Client: How does a binder grip a site made largely of exposed strand edges, where backbone groups need hydrogen-bond partners and nearby nonpolar side chains need cover? My target is a 4'-phosphopantetheinyl transferase domain-containing protein from Rothia, possibly just one domain of it.

The target sequence: MSQVSSLAVGGFCPDDTQVLGVDLEPRRDRLFPGFARVALSLREREIYETTTGEARNLLGVALWTAKEAVLKATGHGLSVSPAAVRVFFSDSLTDQLAEAFEASRESADEEVTAASVCSARAVFTVPSRDNSDTTEERSFYITWTALTLHPEKQPAHNNPQNTNPAHGSDVAAEQFLLATATEGVPNSVHVHPVATPVELRNNLAPLTFSQLPTMRMGTNTVTA

The starting minibinder, 64 residues long: GKFFIYLDLLDDDDDLSEEDREIVREIFRDLFRKLARPGSDSIVVIPTPVLREVLREIKRALRQ

Predicted starting complex, target first:
């Protein structure tokens, strides 16, 4: 618990009135005991329980990330059951997830690679506190993106040309699923691959040193 | 436009005071703004070790 993810996420939403949520989850074979009972609506659970193997694992992560993205977008956190967020998805979702994860693994020029999966809709229903006959429903558009974090595969130390012998061939890339949720309007999400430390430092440097007193000189050629 | 940043890394960092944590958030917000593509929803994804390296440099600068 309390473990920080191997990937960090930041975002920009151009529309100040848009409600946007984001969740990033590691791809894994099993979420947690009782996941289907705790987190899934009746319809979702029926689909999940009849899905088998890797397709079930992918479906579980996809449903979980979508629900978390909606709960983050609405600020409800742990006070609301994830089952109150119902996700409506295509029968081809698990095939598209598998294809996107495979594509995100292939030939990476960058440390992190991304592949689009698909979109879905979600409805968040919150019953009234005083009257179970009243509810509030909020509609969201969900997008998923598959991500692969490639391990740093260093050649052996020194400069031997035969760098393979030191490390096993079983170095596994870490994979993640990213979900975004926007209320009321569809969006297309542009996932920008990772900046290197050099790229981040270059952008930091102008922010921290732009007022350096090394500028002198004082001439009024600045005024146009 | 609005920028948001999910920095669990920063919220879990016990070495930072509340004041310094806010300064770091502002620095990272500006960094993410420069990396984002204008005119669309943009999500920037960074390996945590890369971000920790930059955070360490910022912390060093804040101590001076």
């Amino acid at each position: 618990m309390s473990q920080v993810s191997s990937l960090a996420v930041g975002g920009f939403c151009p529309d100040d009135t848009q409600v946007l949520g984001v969740d990033l989850e590691p791809r894994r074979d099993r979420l947690f005991p009782g996941f289907a009972r705790v987190a899934l609506s009746l319809r979702e659970r029926e689909i999940y329980e009849t899905t088998t193997g890797e397709a079930r694992n992918l479906l579980g992560v996809a449903l979980w990330t979508a629900k978390e993205a909606v709960l983050k977008a609405t600020g409800h956190g742990l006070s609301v059951s994830p089952a109150a967020v119902r996700v409506f998805f295509s029968d081809s979702l698990t095939d598209q997830l598998a294809e996107a994860f495979e594509a995100s693994r292939e030939s990476a020029d960058e440390e992190v690679t991304a592949a689009s999966v698909c979109s879905a809709r979600a409805v968040f229903t919150v019953p009234s506190r005083d009257n179970s006959d009243t509810t509030e429903e909020r509609s969201f558009y969900i997008t998923w993106t598959a991500l692969t974090l490639h391990p740093e595969k260093q050649p052996a130390h020194n400069n031997p040309q035969n760098t393979n012998p030191a490390h096993g061939s079983d170095v596994a890339a870490e994979q993640f699923l990213l979900a975004t949720a926007t209320e009321g309007v569809p969006n297309s999400v542009h996932v920008h691959p990772v900046a290197t430390p050099v790229e981040l430092r270059n952008n930091l440097a102008p922010l921290t040193f732009s007022q350096l007193p090394t500028m002198r000189m004082g001439t009024n050629t600045v005024t146009a | 436009g609005k920028f948001f940043i999910y920095l669990d890394l920063l919220d879990d960092d016990d070495d930072l005071s509340e004041e310094d944590r806010e300064i770091v958030r502002e620095i990272f917000r500006d960094l993410f703004r420069k990396l984002a593509r204008p005119g669309s929803d943009s999500i920037v994804v960074i390996p945590t070790p890369v971000l920790r390296e930059v955070l360490r440099e910022i912390k060093r600068a804040l101590r001076q």

Consultant: All structures and binding effects here are computed predictions, with no measurement behind them. The binder offers strands of its own. Its first pairs with target V9 to C13, while its second runs between target A8 to F12 and H190 to V194. Its two helices lean on the target helix around L200.

Client: The starting design is our template until a step improves on it. What about L35Y/I43V? In the first helix, L35 touches target E199; in the second strand, I43 meets target V22, L178, V189 and V191.

Consultant: Predicted affinity stays about the same, so the template stands. Y35 lies against target H192 and V194 and hydrogen-bonds to N203. V43 keeps the strand pairing but loses target V189 and V191. A gain may be offsetting a loss.

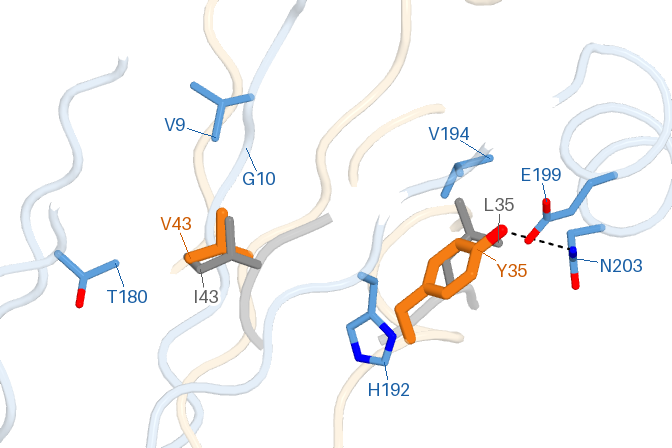
L35Y/I43V near target H192, V194 and N203, with old side chains gray, new ones orange and target residues blue. Here and below, any dashes link polar atoms that lie close in one sampled model; the text counts only contacts that most of the models share.

Client: And D41E/R52M? Loop residue D41 pairs its backbone with target H190, while R52, in the second helix, grazes target V4.

Consultant: The variant is predicted to bind about as well, and is set aside. E41 keeps that pairing and reaches target C13, L20, N187 and V189; M52 has no lasting partner. The added contacts bring no evident benefit.

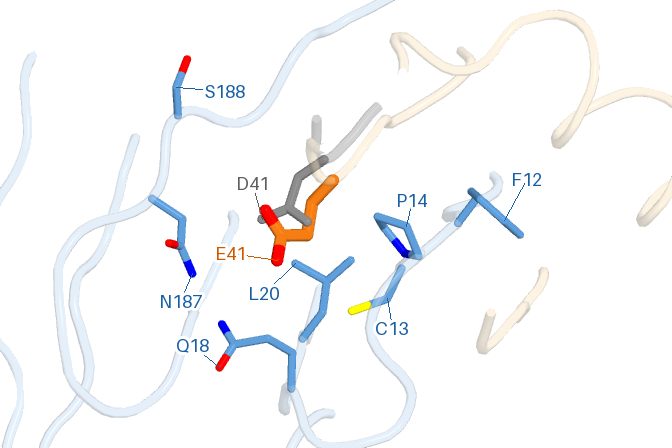
D41E beside target C13, L20 and N187.

Client: What of E53V/I58V in the second helix? E53 touches target P197 and forms a salt bridge with R201, and I58 rests on target L204.

Consultant: There is little change in predicted affinity, and neither is kept. V53 retains target P197 without the salt bridge, and V58 only brushes target F209. That bridge seems dispensable, perhaps because water competes for exposed charges.

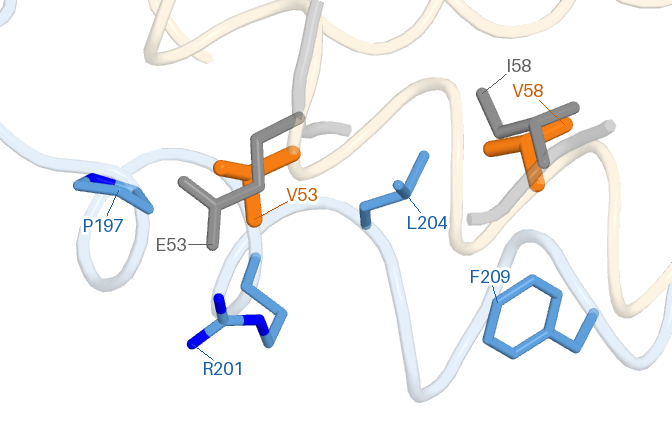
E53V/I58V with target P197, R201, L204 and F209.

Client: How about P47I/E57F? P47 ends the second strand against target E111, V112 and L149, and helical E57 forms a salt bridge with target R201.

Consultant: Predicted affinity decreases. The binder shifts: I47 now pairs with target H192 and V194, formerly the partners of binder V45, and binder positions 41 and 42 lose their backbone bonds. F57 touches target R201 but cannot balance its charge. Proline may help set the strand's register, though either substitution could be responsible.

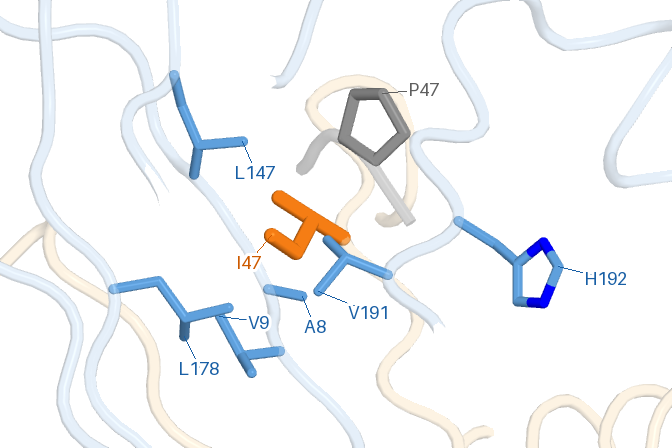
P47I near target L147, V191 and H192, with the old binder laid onto the new pose.

Client: Consider Y6G/K34L/D41R/V45R. First-strand Y6 touches target V22, helical K34 touches target N203, and D41 pairs with target H190. Second-strand V45 meets target L7 and L147 and pairs with H192 and V194.

Consultant: This is predicted to bind far worse. G6 keeps only its backbone pairing, L34 meets target L207, and R41 reaches target Q18, L20 and T182. R45 sits against target L147 and V191, its strand hydrogen bonds gone. A charge in that nonpolar spot is a plausible cause, as is flexible glycine in a strand.

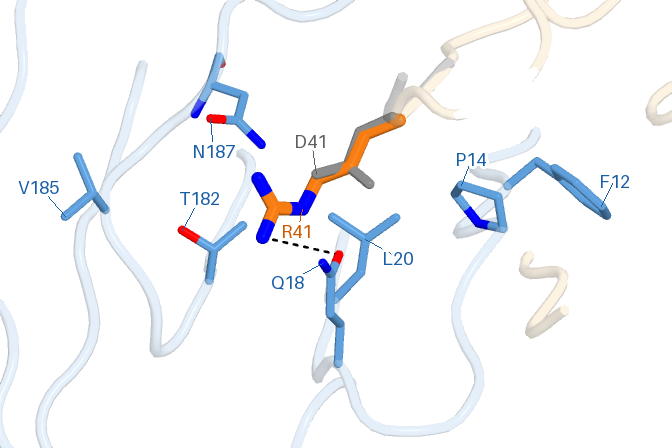
D41R beside target Q18, L20 and T182.

Client: What about D12E/I27L/L31V/K34Q? Loop residue D12 has no stable contact. Along the first helix, I27 grazes target L204 and L207, L31 touches target N203 and L204, and K34 touches target N203.

Consultant: Predicted binding is essentially level, so we still have the starting template. E12 hydrogen-bonds to target S2, L27 meets target T208, V31 keeps both partners, and Q34 loosens its contact. This helix face appears to tolerate modest changes.

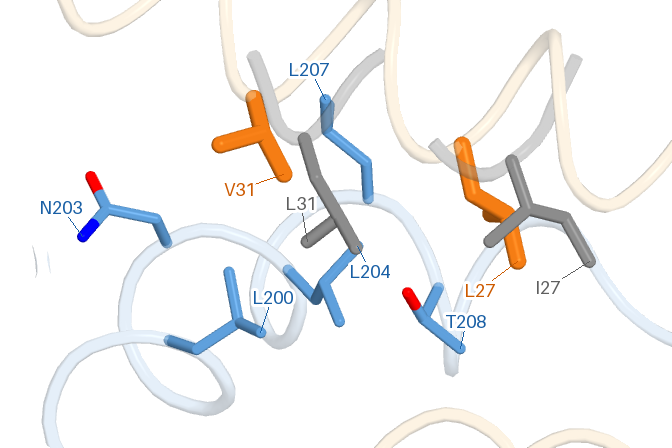
I27L/L31V facing target N203, L204 and T208.

Client: And D8Y/S42A? D8, in the first strand, holds nothing on the target, while S42 pairs its backbone with target F12.

Consultant: Predicted affinity increases, and this becomes the template. In a shifted pose, Y8 pairs with target L7, lies against V9, D23 and L24, and hydrogen-bonds to K72. A42 keeps its backbone bond. Longer strand pairing and aromatic cover probably help, although the two substitutions are not separated.

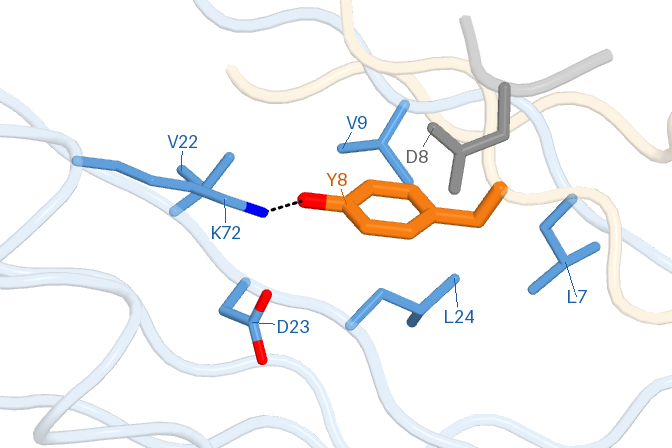
D8Y among target L7, V9, L24 and K72, with the old binder laid onto the new pose.

Client: What does L9G/T48G do? Loop residue L9 skims target S6. T48, starting the second helix, rests on target S6 and hydrogen-bonds to the backbone of S6 and L7.

Consultant: It is predicted to bind better, and both glycines join the template. G9 still skims target S6, G48 keeps only its backbone bond there, and Y8 loses its bond to target K72. The contacts don't explain the gain; glycine might ease a tight fit.

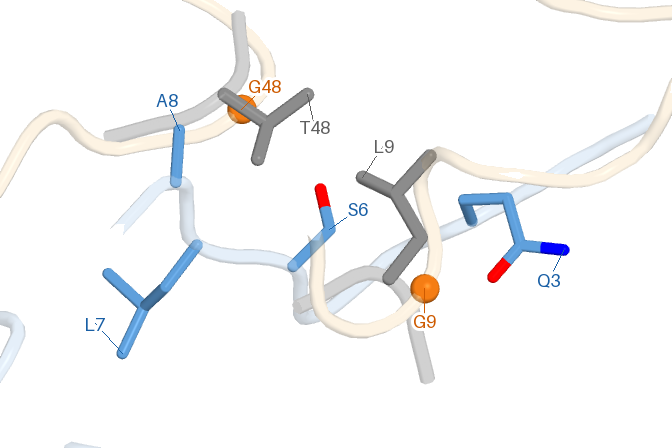
L9G/T48G around target S6, L7 and A8.

Client: Then G9Q/F32Y? G9 has that faint contact, and F32, in the first helix, covers target G10, G11 and F12.

Consultant: That pair is predicted to bind worse. Q9 touches target V4 and S6, while Y32 keeps the cover and hydrogen-bonds to the backbone of target G10 and G11. Despite the extra contacts, burying a hydroxyl or losing glycine's flexibility may carry a cost.

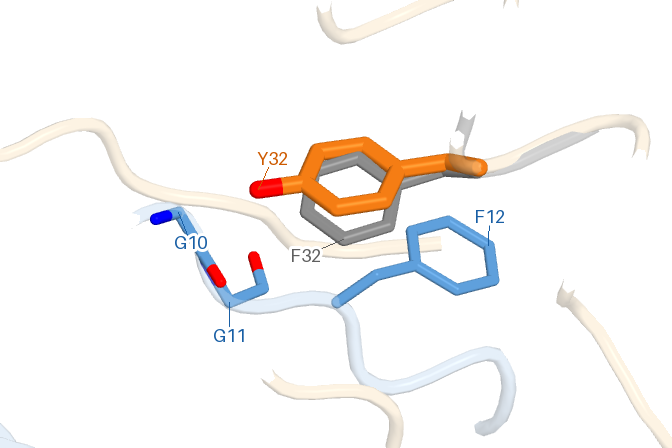
F32Y over target G10, G11 and F12.

Client: How does L7V/F32D/A36E/Q64L fare? L7 touches target A8, F32 covers the same glycine stretch, loop residue A36 touches target F12, and terminal Q64 brushes target R216 and M217.

Consultant: Predicted affinity decreases sharply. V7 keeps its partner and L64 finds target M215, but D32 retains only target F12, and E36 loses contact. Glycines leave a flat surface that suits a ring, so the two carboxylates are the likeliest trouble.

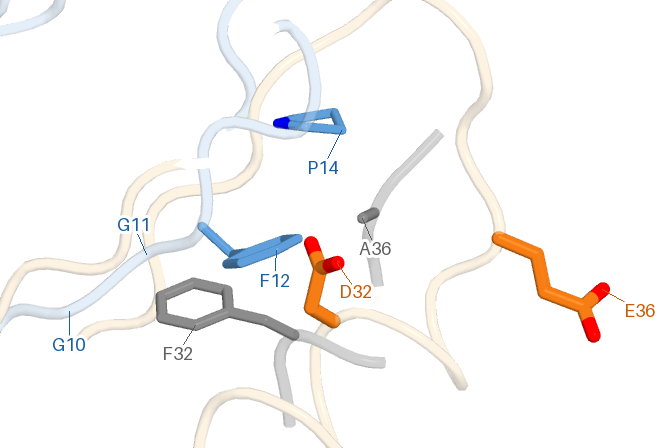
F32D/A36E near target G10, G11 and F12.

Client: What about Y6W/Y8F/G48S/P49D? Y6 pairs with target V9 and touches V22 and K72. Y8 pairs with target L7, touches V9 and L24, and bonds to the L24 backbone. G48 and P49 sit by target S6.

Consultant: The design is predicted to bind worse. W6 and F8 both lose their strand pairing, with F8 holding only target L24. S48 adds hydrogen bonds to target S5 through L7, and D49 approaches the like-charged target E111. A loosened strand and repulsion could both contribute.

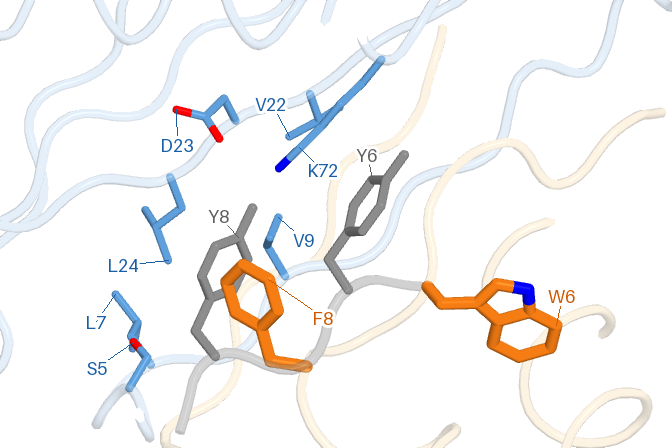
Y6W/Y8F beside target V9, V22, L24 and K72.

Client: And D41P/I43V/V50T/L62R? D41 pairs with target S188 and H190, and I43 touches target T180 and V191. In the second helix, V50 meets target T196, P197 and L200, and L62 meets target L212 and R216.

Consultant: Here predicted affinity increases, and all four enter the template. P41 trades backbone bonds for contact with target L20, N187 and V189, and V43 stays paired. T50 keeps valine's partners and bonds to the backbone of target A195, while R62 bonds to that of target T208. Threonine plausibly suits its spot by adding a hydroxyl to valine's shape, but no single substitution can take the credit.

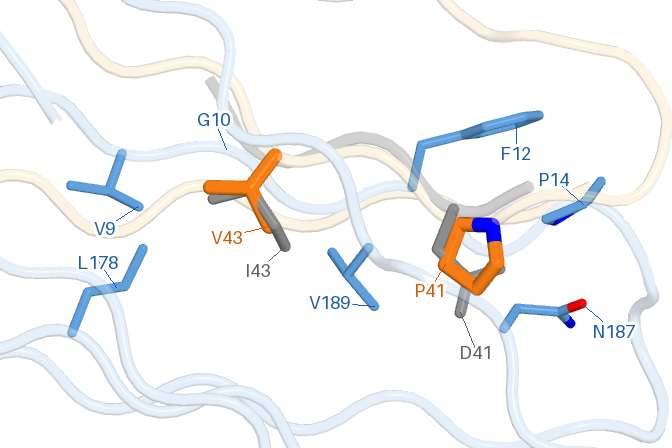
D41P/I43V near target L178, N187 and V189.

Client: What happens with Y6R/S40E? Y6 lies on target V22 and K72, and loop residue S40 grazes target P14.

Consultant: Predicted affinity hardly moves, and the template stays. R6 remains paired with target V9 and bonds to the V22 backbone, though close to positive K72. E40 touches target S188. The pairing may matter more here than the ring.

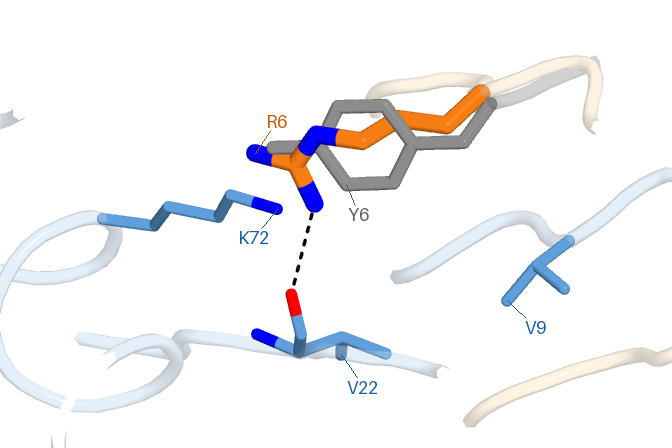
Y6R with target V9, V22 and K72.

Client: How about E22R/V44I? E22, in the first helix, has no target partner, and V44 pairs with target G10.

Consultant: They are predicted to make no real difference, and are left out. R22 finds no partner either, while I44 stays paired and adds target H192. There seems to be room for an extra methyl group, without reward.

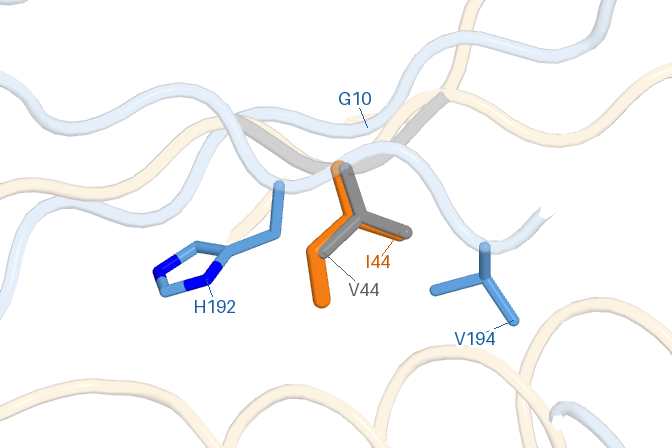
V44I near target G10, H192 and V194.

Client: And L10I/F28D/F32Q/V44I? Loop residue L10 touches target S6. From the first helix, F28 covers target A8 to G10 and F32 covers target G10 to F12. V44 pairs as before.

Consultant: A large decrease in predicted affinity follows. I10 and D28 lose contact, Q32 keeps only target F12, and I44 stays paired. Since V44I is tolerated in the previous step, removing the two rings is the likely cause.

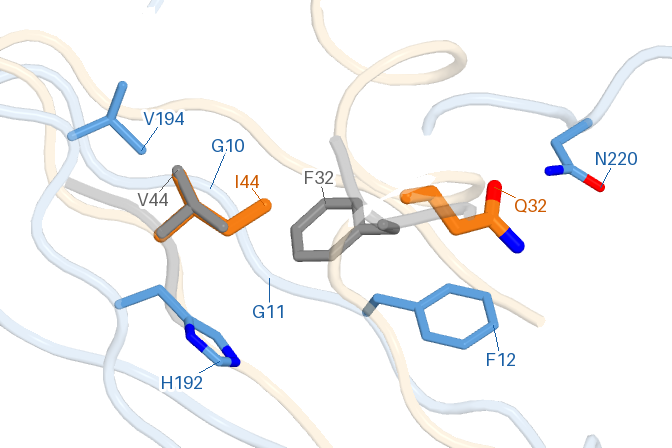
F32Q/V44I with target G10, G11, F12 and H192.

Client: What of E22Q/F28Y? E22 is free of the target, and F28 lies over target A8, V9 and G10.

Consultant: This is predicted to bind much like the template, which we keep. Q22 remains free, and Y28 preserves the cover while bonding to the backbone of target A8. The ring appears to be the useful part.

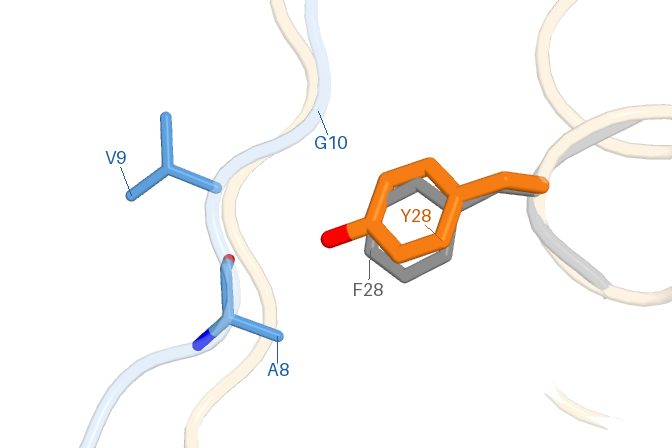
F28Y over target A8, V9 and G10.

Client: Take R52Y/E57D. R52 brushes target S6, and E57 rests against target R201 in a salt bridge.

Consultant: No clear change in affinity is predicted, so neither carries forward. Y52 makes no lasting contact, and D57 keeps the bridge, suggesting that a shorter acid serves equally well.

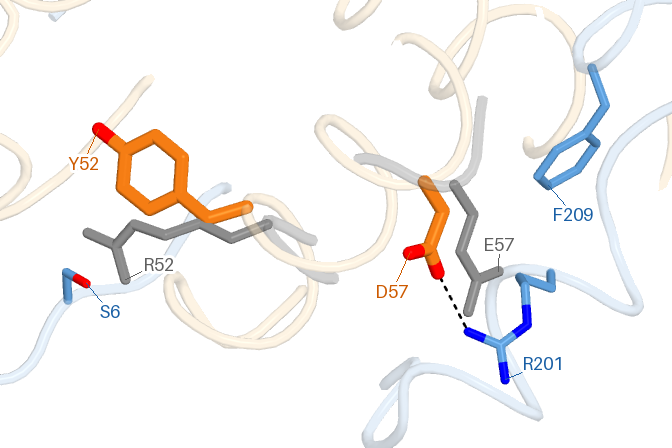
R52Y/E57D with target S6, R201 and F209.

Client: And V44I/I46V in the second strand? V44 pairs with target G10, while I46 pairs with target A8 and touches L200.

Consultant: Predicted affinity is about unchanged, as is expected if backbone pairing dominates here, and the template stays. Both residues remain paired; I44 gains target H192 and V46 loses target L200.

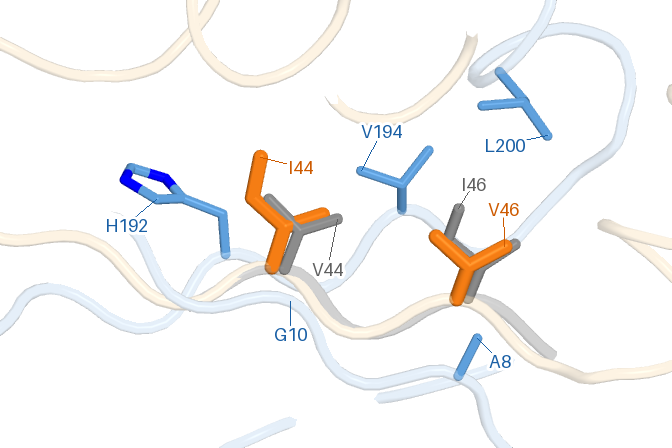
V44I/I46V near target A8, G10, H192 and L200.

Client: Which design comes out best overall?

Consultant: The template carrying D8Y/L9G/D41P/S42A/I43V/T48G/V50T/L62R. It is predicted to bind far better than the start, and its interface is modelled with confidence.

Its sequence: GKFFIYLYGLDDDDDLSEEDREIVREIFRDLFRKLARPGSPAVVVIPGPTLREVLREIKRARRQ

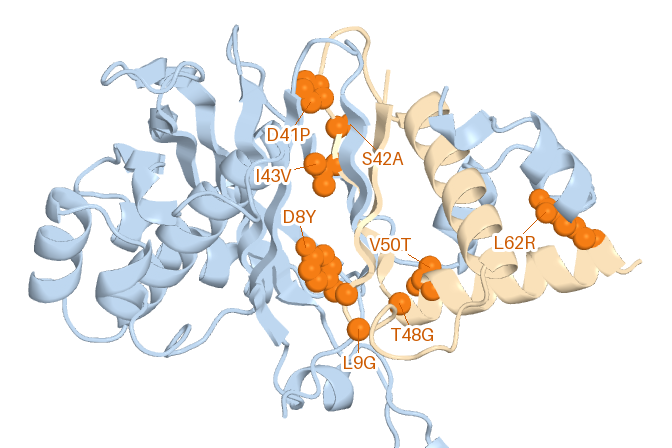
The final complex, target pale blue and binder pale orange, with side chains that differ from the start as orange spheres.

Client: So what does this target want from a binder?

Consultant: The predictions favor two well-paired strands, through binder positions 2 to 8 and 42 to 46, with valine or isoleucine at 43 to 46 and proline at 47. They favor aromatic cover: Y8 against target V9 and L24, and phenylalanine or tyrosine at 28 with phenylalanine at 32 over target A8 to F12. Glycines at binder positions 9 and 48 are favored as a pair, and P41, V43, T50 and R62 as a group.

They disfavor combinations that put charge at binder positions 28, 32 or 45, bring an acid near target E111, or disturb the strand pairing. Extra contacts alone often leave predicted affinity where it is.